# Fitting a minibinder to adenosylcobinamide kinase

The surface this binder covers lies near the N-terminus of adenosylcobinamide kinase from Lachnospiraceae. It takes in a short strand and the helices and loops around it, and mixes aromatic and aliphatic side chains with charged groups. The 84-residue minibinder meets it mainly with its third and fourth helices.

Target sequence: MILIIGGAYQGKHRYAVEHYPDRTIYYVQSLIKEALEKQTDPALYIEKLAKEEPEAVFTLDDVGCGIVPIDKKDRDYRETAGRIGCNLAAQAQRVIRVCCGIGQVIK

Starting binder: SDALSEAEREKARKALEKELKKLIKKLPPEAKKLAKKVLKAASEKKVVEALKYLVKFHKATKKSKDPIVKKIRRAFNKVLALLQ

Here is the predicted structure of the unmutated complex.
């Protein structure tokens, strides 16, 4: 599978639809946010999707930098996204970081 | 690269949904039913629900060579990206 990471508003979703228009695209940040609203941990589900969908593209916010959020929901998201992101990157055949609309292959 | 405001994104999404309504009519019954569910969920901004039906649509149309199916897949990918 392909993992596309990037900060908010850096263009990772547009990059995904422009370069992989015919693939299934999983928006991992949306999957995590919904799971946390339901007080569940989506990690096993998302990791299983990545194994079962070798042709899929996964997009995820790059959450490794900046000030630690005050809000507990934002901290829980950051922790969950970090765990899932590391696992997806390990499984991925290609990892692309998008910054200012430009994709860089980093794996 | 993408400087669209939230209002501009909403307008772009609704325009794609209008085009999708026309294209979906040309699909066989099983694929049409799934595509209608994707469109309904997306119009209600239920992103994860829309994605679940889109996955089923991709699977049901995996062997199709119909260019309308390709157009619909690409349009749905854009709609979901605009909801992010």

Every structure here, and every gain, loss or tie, is a computed estimate rather than a measurement. Each variant makes one replacement in the reference, meaning the best design so far, and is compared with it.

## A81L

Does A81L leave binding unchanged? No, predicted binding goes down. Ala81, in the binder's fourth helix, only grazes the target's His13, Val17 and Tyr27. Leucine presses against the target's His13, Arg14 and Val17, but the binder's Leu51 loses contact with target Tyr26, and its Asn77 loses a backbone hydrogen bond to target Tyr27. The extra bulk may prop the helices away from the strand.

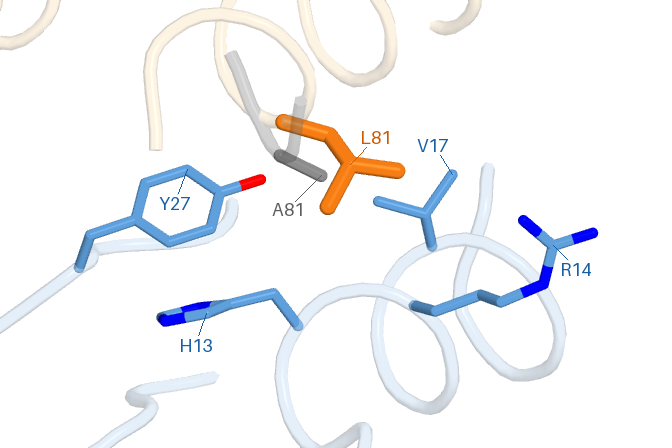
A81L beside the target's His13, Arg14, Val17 and Tyr27, with the old side chain gray, the new one orange and target residues blue. In every panel, a dashed line is a polar contact in that particular model; the text goes by what most predictions agree on, which may be fewer bonds.

## L80I

Does the L80I variant bind more tightly than the reference? No, it is predicted to bind less tightly. Leucine and isoleucine at this fourth-helix position both rest against the target's Tyr27, so the contacts do not explain the drop. Isoleucine branches closer to the backbone, which may suit the helix or the ring less well.

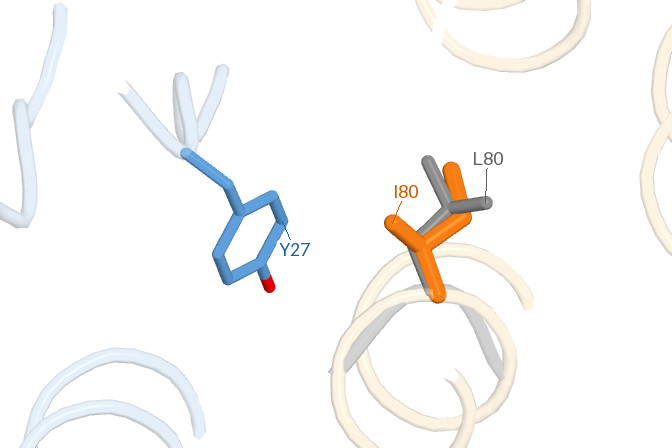
L80I next to the target's Tyr27.

## R74E

Briefly, what does R74E do to binding? It severely impairs it in the prediction. Arg74, in the binder's fourth helix, lies against the target's Pro21 and forms a salt bridge with its Asp22. With glutamate, the binder cannot be placed reliably on the target. The likely cause is that an attraction to Asp22 becomes a repulsion between like charges.

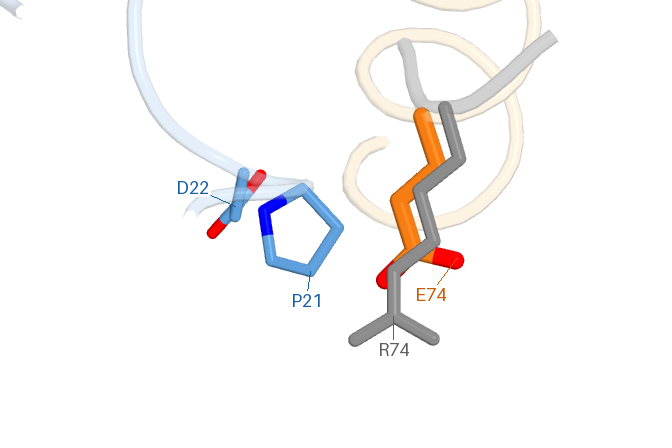
R74E with the target's Pro21 and Asp22.

## S1N

Could S1N weaken the interaction? Yes, it is expected to. Ser1, at the tip of the binder's N-terminal loop, just brushes the target's Arg14. Asparagine makes fuller contact there, and the binder's His58 gains a hydrogen bond to target Thr24. These added contacts leave the decline unexplained.

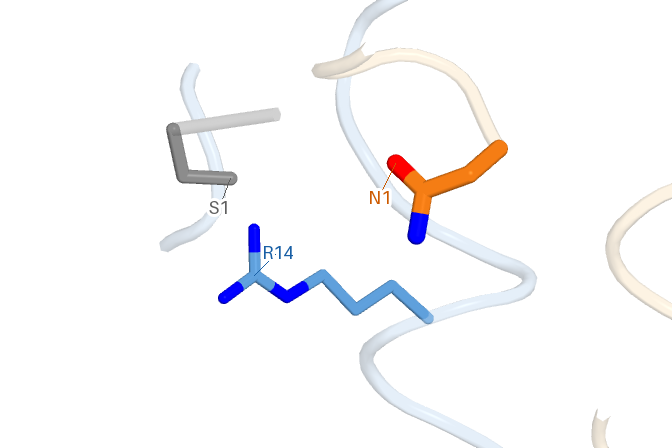
S1N near the target's Arg14, with the old binder laid onto the new pose.

## D2F

How does D2F compare with the reference? It probably outperforms it, with stronger predicted binding. Asp2, in the same loop, hardly reaches the target's Arg14, whereas phenylalanine lies across the target's Gln10, Gly11, Cys100 and Gly101. The binder also gains hydrogen bonds from His58 to target Thr24 and from the Ala81 backbone to target Tyr27. A nonpolar side chain may settle here more easily than a strongly hydrated carboxylate. D2F is carried forward into the reference.

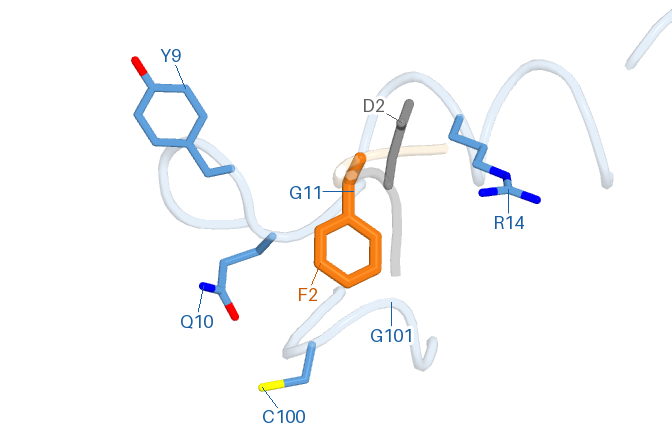
D2F among the target's Tyr9, Gln10, Gly11, Arg14, Cys100 and Gly101.

## N77S

A quick question: does N77S make the binder bind better? No, it is predicted to bind far worse. From the fourth helix, Asn77 hydrogen-bonds to the backbone of the target's Pro21 and Arg23 and leans on its Ile25, while its own backbone bonds to target Tyr27. The serine variant has no dependable modelled position. A short hydroxyl presumably cannot bridge the loop as the amide does.

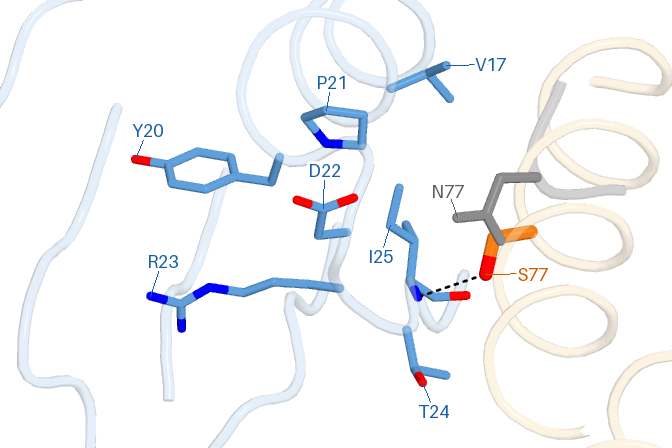
N77S beside the target's Val17 and the stretch from Tyr20 to Ile25.

## A81Y

Does A81Y leave binding unchanged? No, computed binding falls sharply. The binder's Ala81 now sits against the target's His13, with its backbone bonded to target Tyr27. Tyrosine spreads over the target's His13, Arg14 and Val17, but that bond is gone, as are the contacts of binder Phe2 with target Gly101 and binder Val48 with target Ser30. A new salt bridge from binder Lys59 to target Glu53 and a contact from binder Lys70 to target Asp22 do not compensate. As with leucine, the site seems too tight for a large side chain.

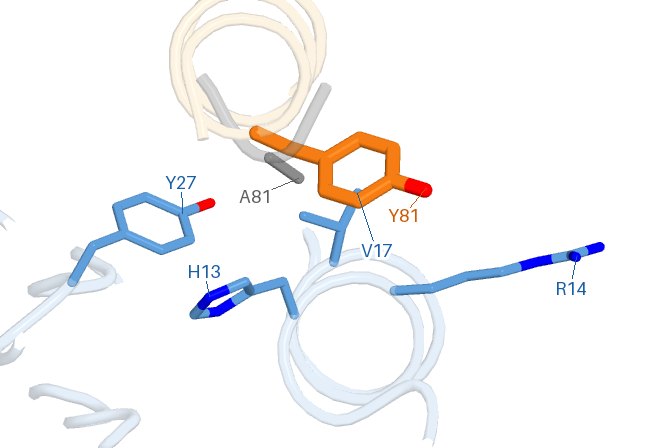
A81Y with the target's His13, Arg14, Val17 and Tyr27.

## H58M

Does the H58M variant bind more tightly than the reference? Yes, according to the prediction. His58, in the binder's third helix, hydrogen-bonds to the target's Thr24, while methionine only skims target Arg23 and Thr24. The gains come elsewhere: binder Leu51 meets target Leu31, binder Lys59 forms a salt bridge with target Glu53, and binder Arg73 hydrogen-bonds to the backbone of target Asp22. A flexible side chain may let the helices seat better. H58M joins D2F in the reference.

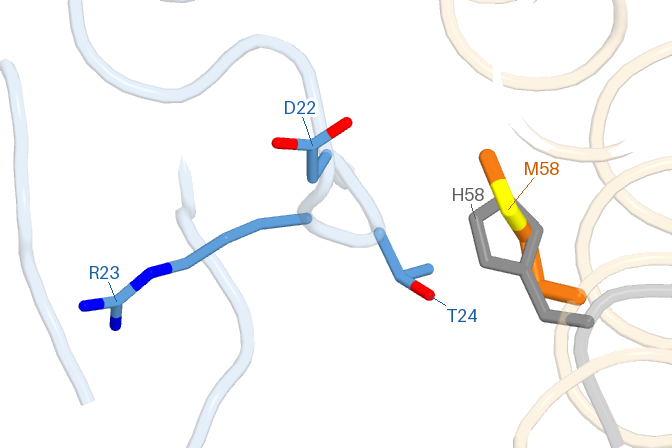
H58M near the target's Asp22, Arg23 and Thr24.

## L80I alongside Phe2 and Met58

In short, what does L80I do to the updated reference? It impairs predicted binding here too. Isoleucine keeps leucine's contact with the target's Tyr27, but the binder's Leu51 loses touch with target Leu31. The same result in both backgrounds suggests that shape matters at position 80, since these side chains are isomers.

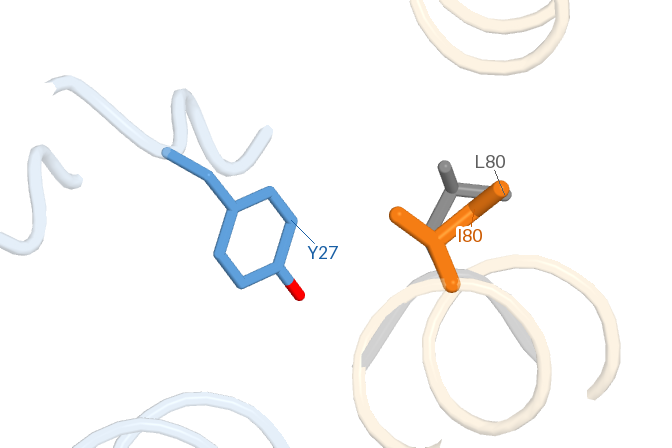
L80I against the target's Tyr27.

## F2W

Could F2W weaken the interaction? That is unlikely, as predicted binding stays similar. In the current reference, the binder's Phe2 only brushes the target's Arg14, so its earlier contacts have not held. Tryptophan rests on the target's Gly11 and Arg14 without clear benefit. This loop appears to have no fixed seat, and phenylalanine stays.

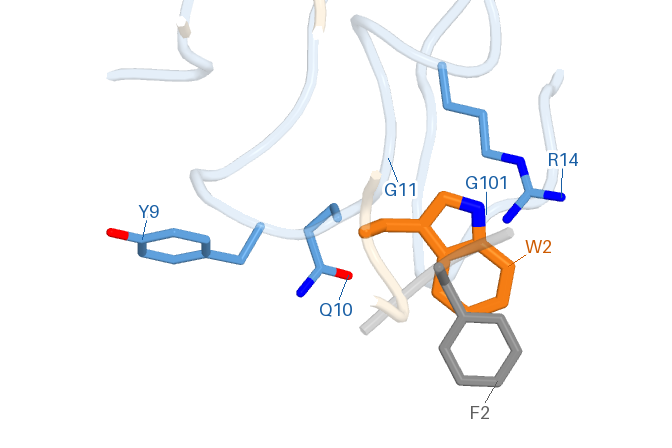
F2W with the target's Tyr9, Gln10, Gly11, Arg14 and Gly101.

## L80E

How does L80E measure up to the reference? It probably underperforms it by a wide margin. The binder's Leu80 covers the target's Tyr27, and with glutamate no trustworthy arrangement of the complex emerges. Putting a charge against that ring would remove hydrophobic contact and could force the carboxylate to shed water without gaining a partner.

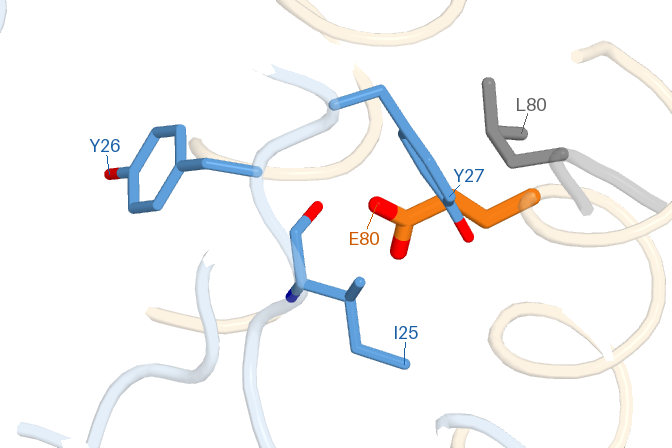
L80E near the target's Ile25, Tyr26 and Tyr27, with the variant laid onto the earlier design's pose.

## L80F

Quickly, does L80F give better binding? No, the prediction is much worse. Phenylalanine touches the target's Tyr27 as leucine does, but the interface rearranges. The binder's Val48 moves from target Ser30 to Glu37, its Leu51 picks up target Ser30, and its Met58 settles on target Thr24. Binder Lys59 and Arg73 lose their links to target Glu53 and Asp22. The ring is probably too bulky, so hydrophobicity alone seems insufficient here.

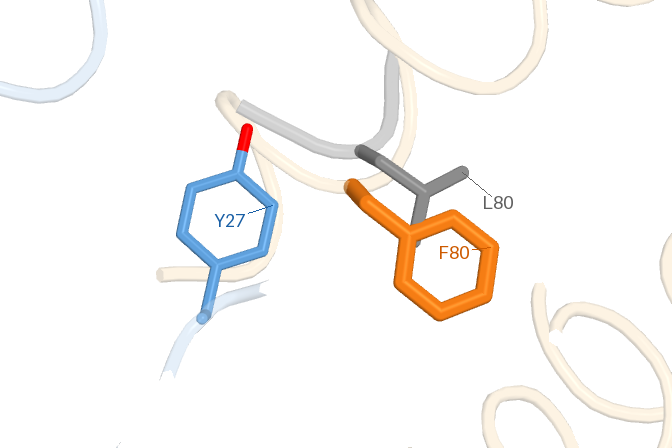
L80F beside the target's Tyr27.

## K45E

Does K45E leave binding unchanged? Yes, predicted binding is about the same. Position 45 lies in a binder loop, where neither lysine nor glutamate makes lasting contact with the target. Unlike at Arg74, reversing the charge breaks no pairing with the target, which likely explains the tolerance. The reference keeps lysine.

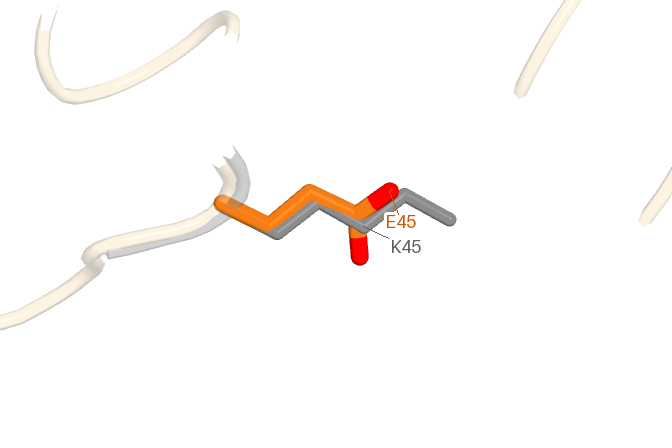
K45E, with no target residue close enough to be drawn.

## V48L

Does the V48L variant hold the target more tightly than the reference? No, its modelled grip is weaker. Valine and leucine at this third-helix position both contact the target's Ser30 and Glu34, but with leucine the binder's Leu51 parts from target Leu31. The longer side chain may act as a spacer, lifting its neighbor a helical turn away.

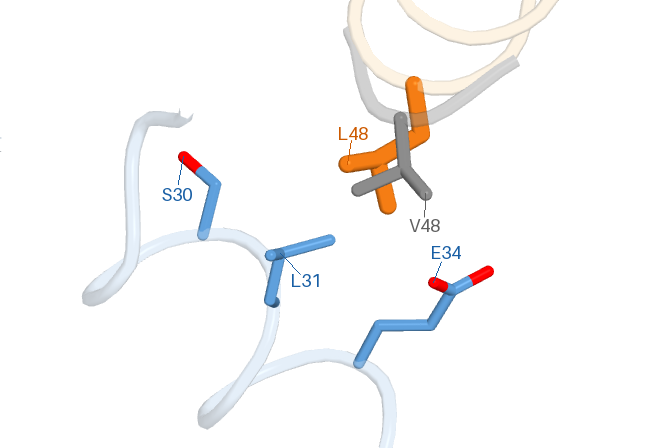
V48L with the target's Ser30, Leu31 and Glu34.

## L51V

Briefly, how does L51V affect binding? It greatly impairs it in the model. Leu51, in the binder's third helix, touches the target's Tyr27 and Leu31. Valine keeps Leu31 but trades Tyr27 for Ser30. Binder Val48 shifts from target Ser30 to Lys33, and binder Lys52 and Met58 come against target Glu34 and Thr24, respectively. Meanwhile, binder Lys59 and Arg73 let go of target Glu53 and Asp22. Valine seems too short to reach the aromatic patch, and the helix may slide as a result.

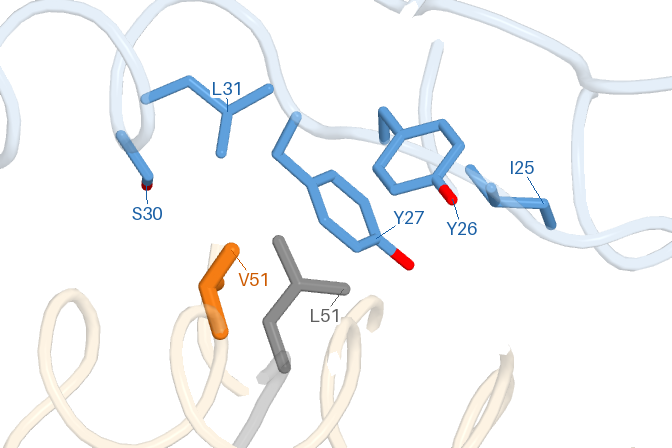
L51V facing the target's Ile25, Tyr26, Tyr27, Ser30 and Leu31.

## F2V

Could F2V weaken the interaction? Probably not, since it is expected to stay similar. In place of phenylalanine's glancing contact, the binder's Val2 makes a backbone hydrogen bond to the target's Arg14. Binder Ser1 gains a hydrogen bond to target Glu18, while binder Lys59 loses its salt bridge to target Glu53. The benefit of D2F may therefore owe more to removing aspartate than to adding a ring. The reference is unchanged.

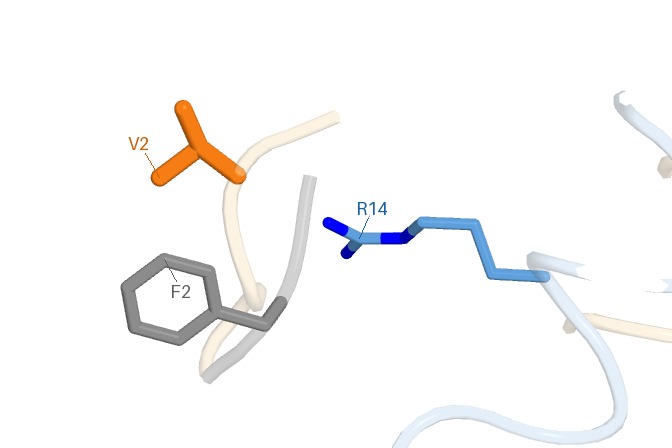
F2V next to the target's Arg14.

## L51M

How does L51M fare against the reference? It probably outperforms it in computed binding. Methionine keeps the contacts that the binder's Leu51 makes with the target's Tyr27 and Leu31, and adds target Tyr26. Its longer, unbranched side chain can apparently span the whole patch, and sulfur generally sits well against aromatic rings. This fits the loss seen with the shorter valine. L51M is carried forward.

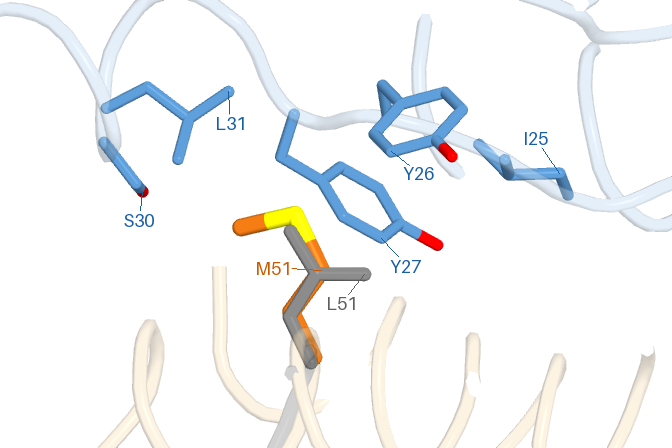
L51M among the target's Ile25, Tyr26, Tyr27, Ser30 and Leu31.

## N77M

A quick check: does N77M improve binding? No, predicted binding is far worse. The binder's Asn77 still hydrogen-bonds to the backbone of the target's Pro21 and Arg23 and touches its Ile25. With methionine, the binder's placement becomes uncertain. Methionine is long enough but has no hydrogen-bond donor, so reach alone does not appear to satisfy this site.

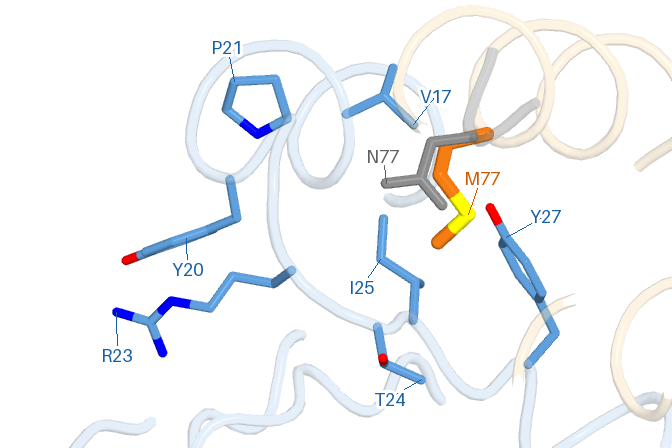
N77M near the target's Pro21, Arg23, Ile25 and Tyr27, with the variant laid onto the earlier design's pose.

## N77Y

Does N77Y leave binding unchanged? No, it goes down in the prediction. Tyrosine gives up asparagine's bonds to the target's Pro21 and Arg23. Instead it lies against the target's Val17, Ile25 and Tyr27, hydrogen-bonds to the Ile25 backbone, and bonds to Tyr27 through its own backbone.

Binder Arg73 swaps its backbone bond with target Asp22 for a salt bridge, while binder Arg74 loses its bridge to that residue and binder Ala81 its bond to target Tyr27. Binder Met58 and Lys70 gain contacts with target Arg23 and Pro21, respectively. Tyrosine's substitute hydrogen bonds may explain why it costs less than serine or methionine, but the reference keeps asparagine.

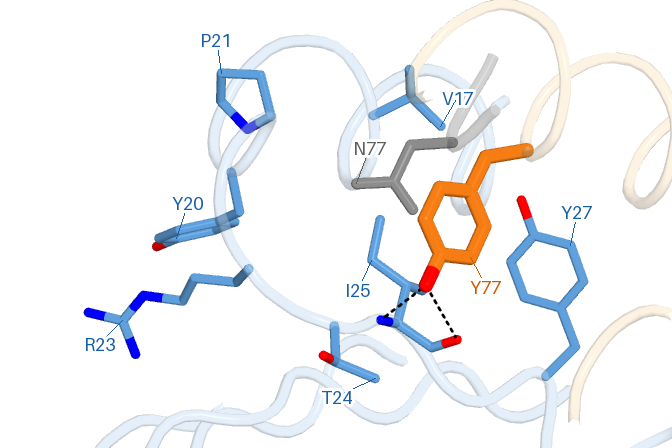
N77Y with the target's Val17, Pro21, Arg23, Ile25 and Tyr27.

## The resulting design

The best design overall carries D2F, H58M and L51M. It is predicted to bind far better than the starting binder, and its interface is modelled with confidence.

Final sequence: SFALSEAEREKARKALEKELKKLIKKLPPEAKKLAKKVLKAASEKKVVEAMKYLVKFMKATKKSKDPIVKKIRRAFNKVLALLQ

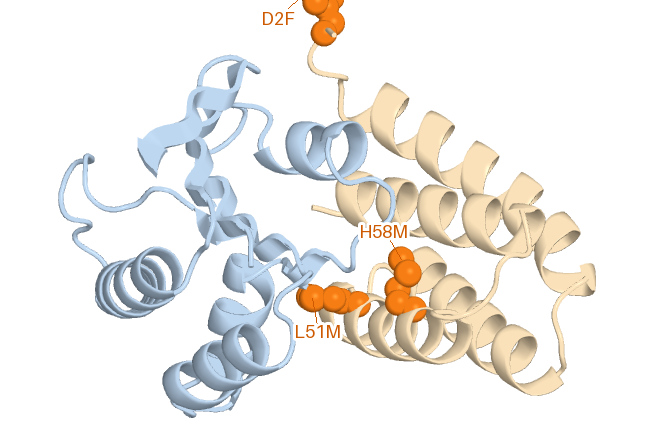
The whole final complex, with the target pale blue, the binder pale orange and the side chains that differ from the start as orange spheres.

## What does this target want from a binder?

The predictions favor a polar anchor on the target's Pro21–Arg23 loop. Binder position 77 does best with asparagine bonded to that backbone, and position 74 with arginine paired to target Asp22. Binder Arg73 adds a hydrogen bond to the same loop.

Beside the anchor, they favor closely fitted nonpolar side chains on the binder: long, flexible methionine at 51 across target Tyr26, Tyr27 and Leu31, leucine at 80 on target Tyr27, compact valine at 48 and small alanine at 81. Methionine is preferred to histidine at 58, and position 2 accepts nonpolar residues of varied size. The binder's Lys52 and Lys59 pair with target Glu34 and Glu53, its Val55 covers target Tyr26, and its Gln84 bonds to target Ser30, though none of these positions was varied.

The models argue against negative charge at binder positions 74 and 80, extra bulk at 48, 80 and 81, isoleucine at 80, a shorter side chain at 51, and giving up the amide at 77. Added local contact is not favored when it unseats the rest of the interface.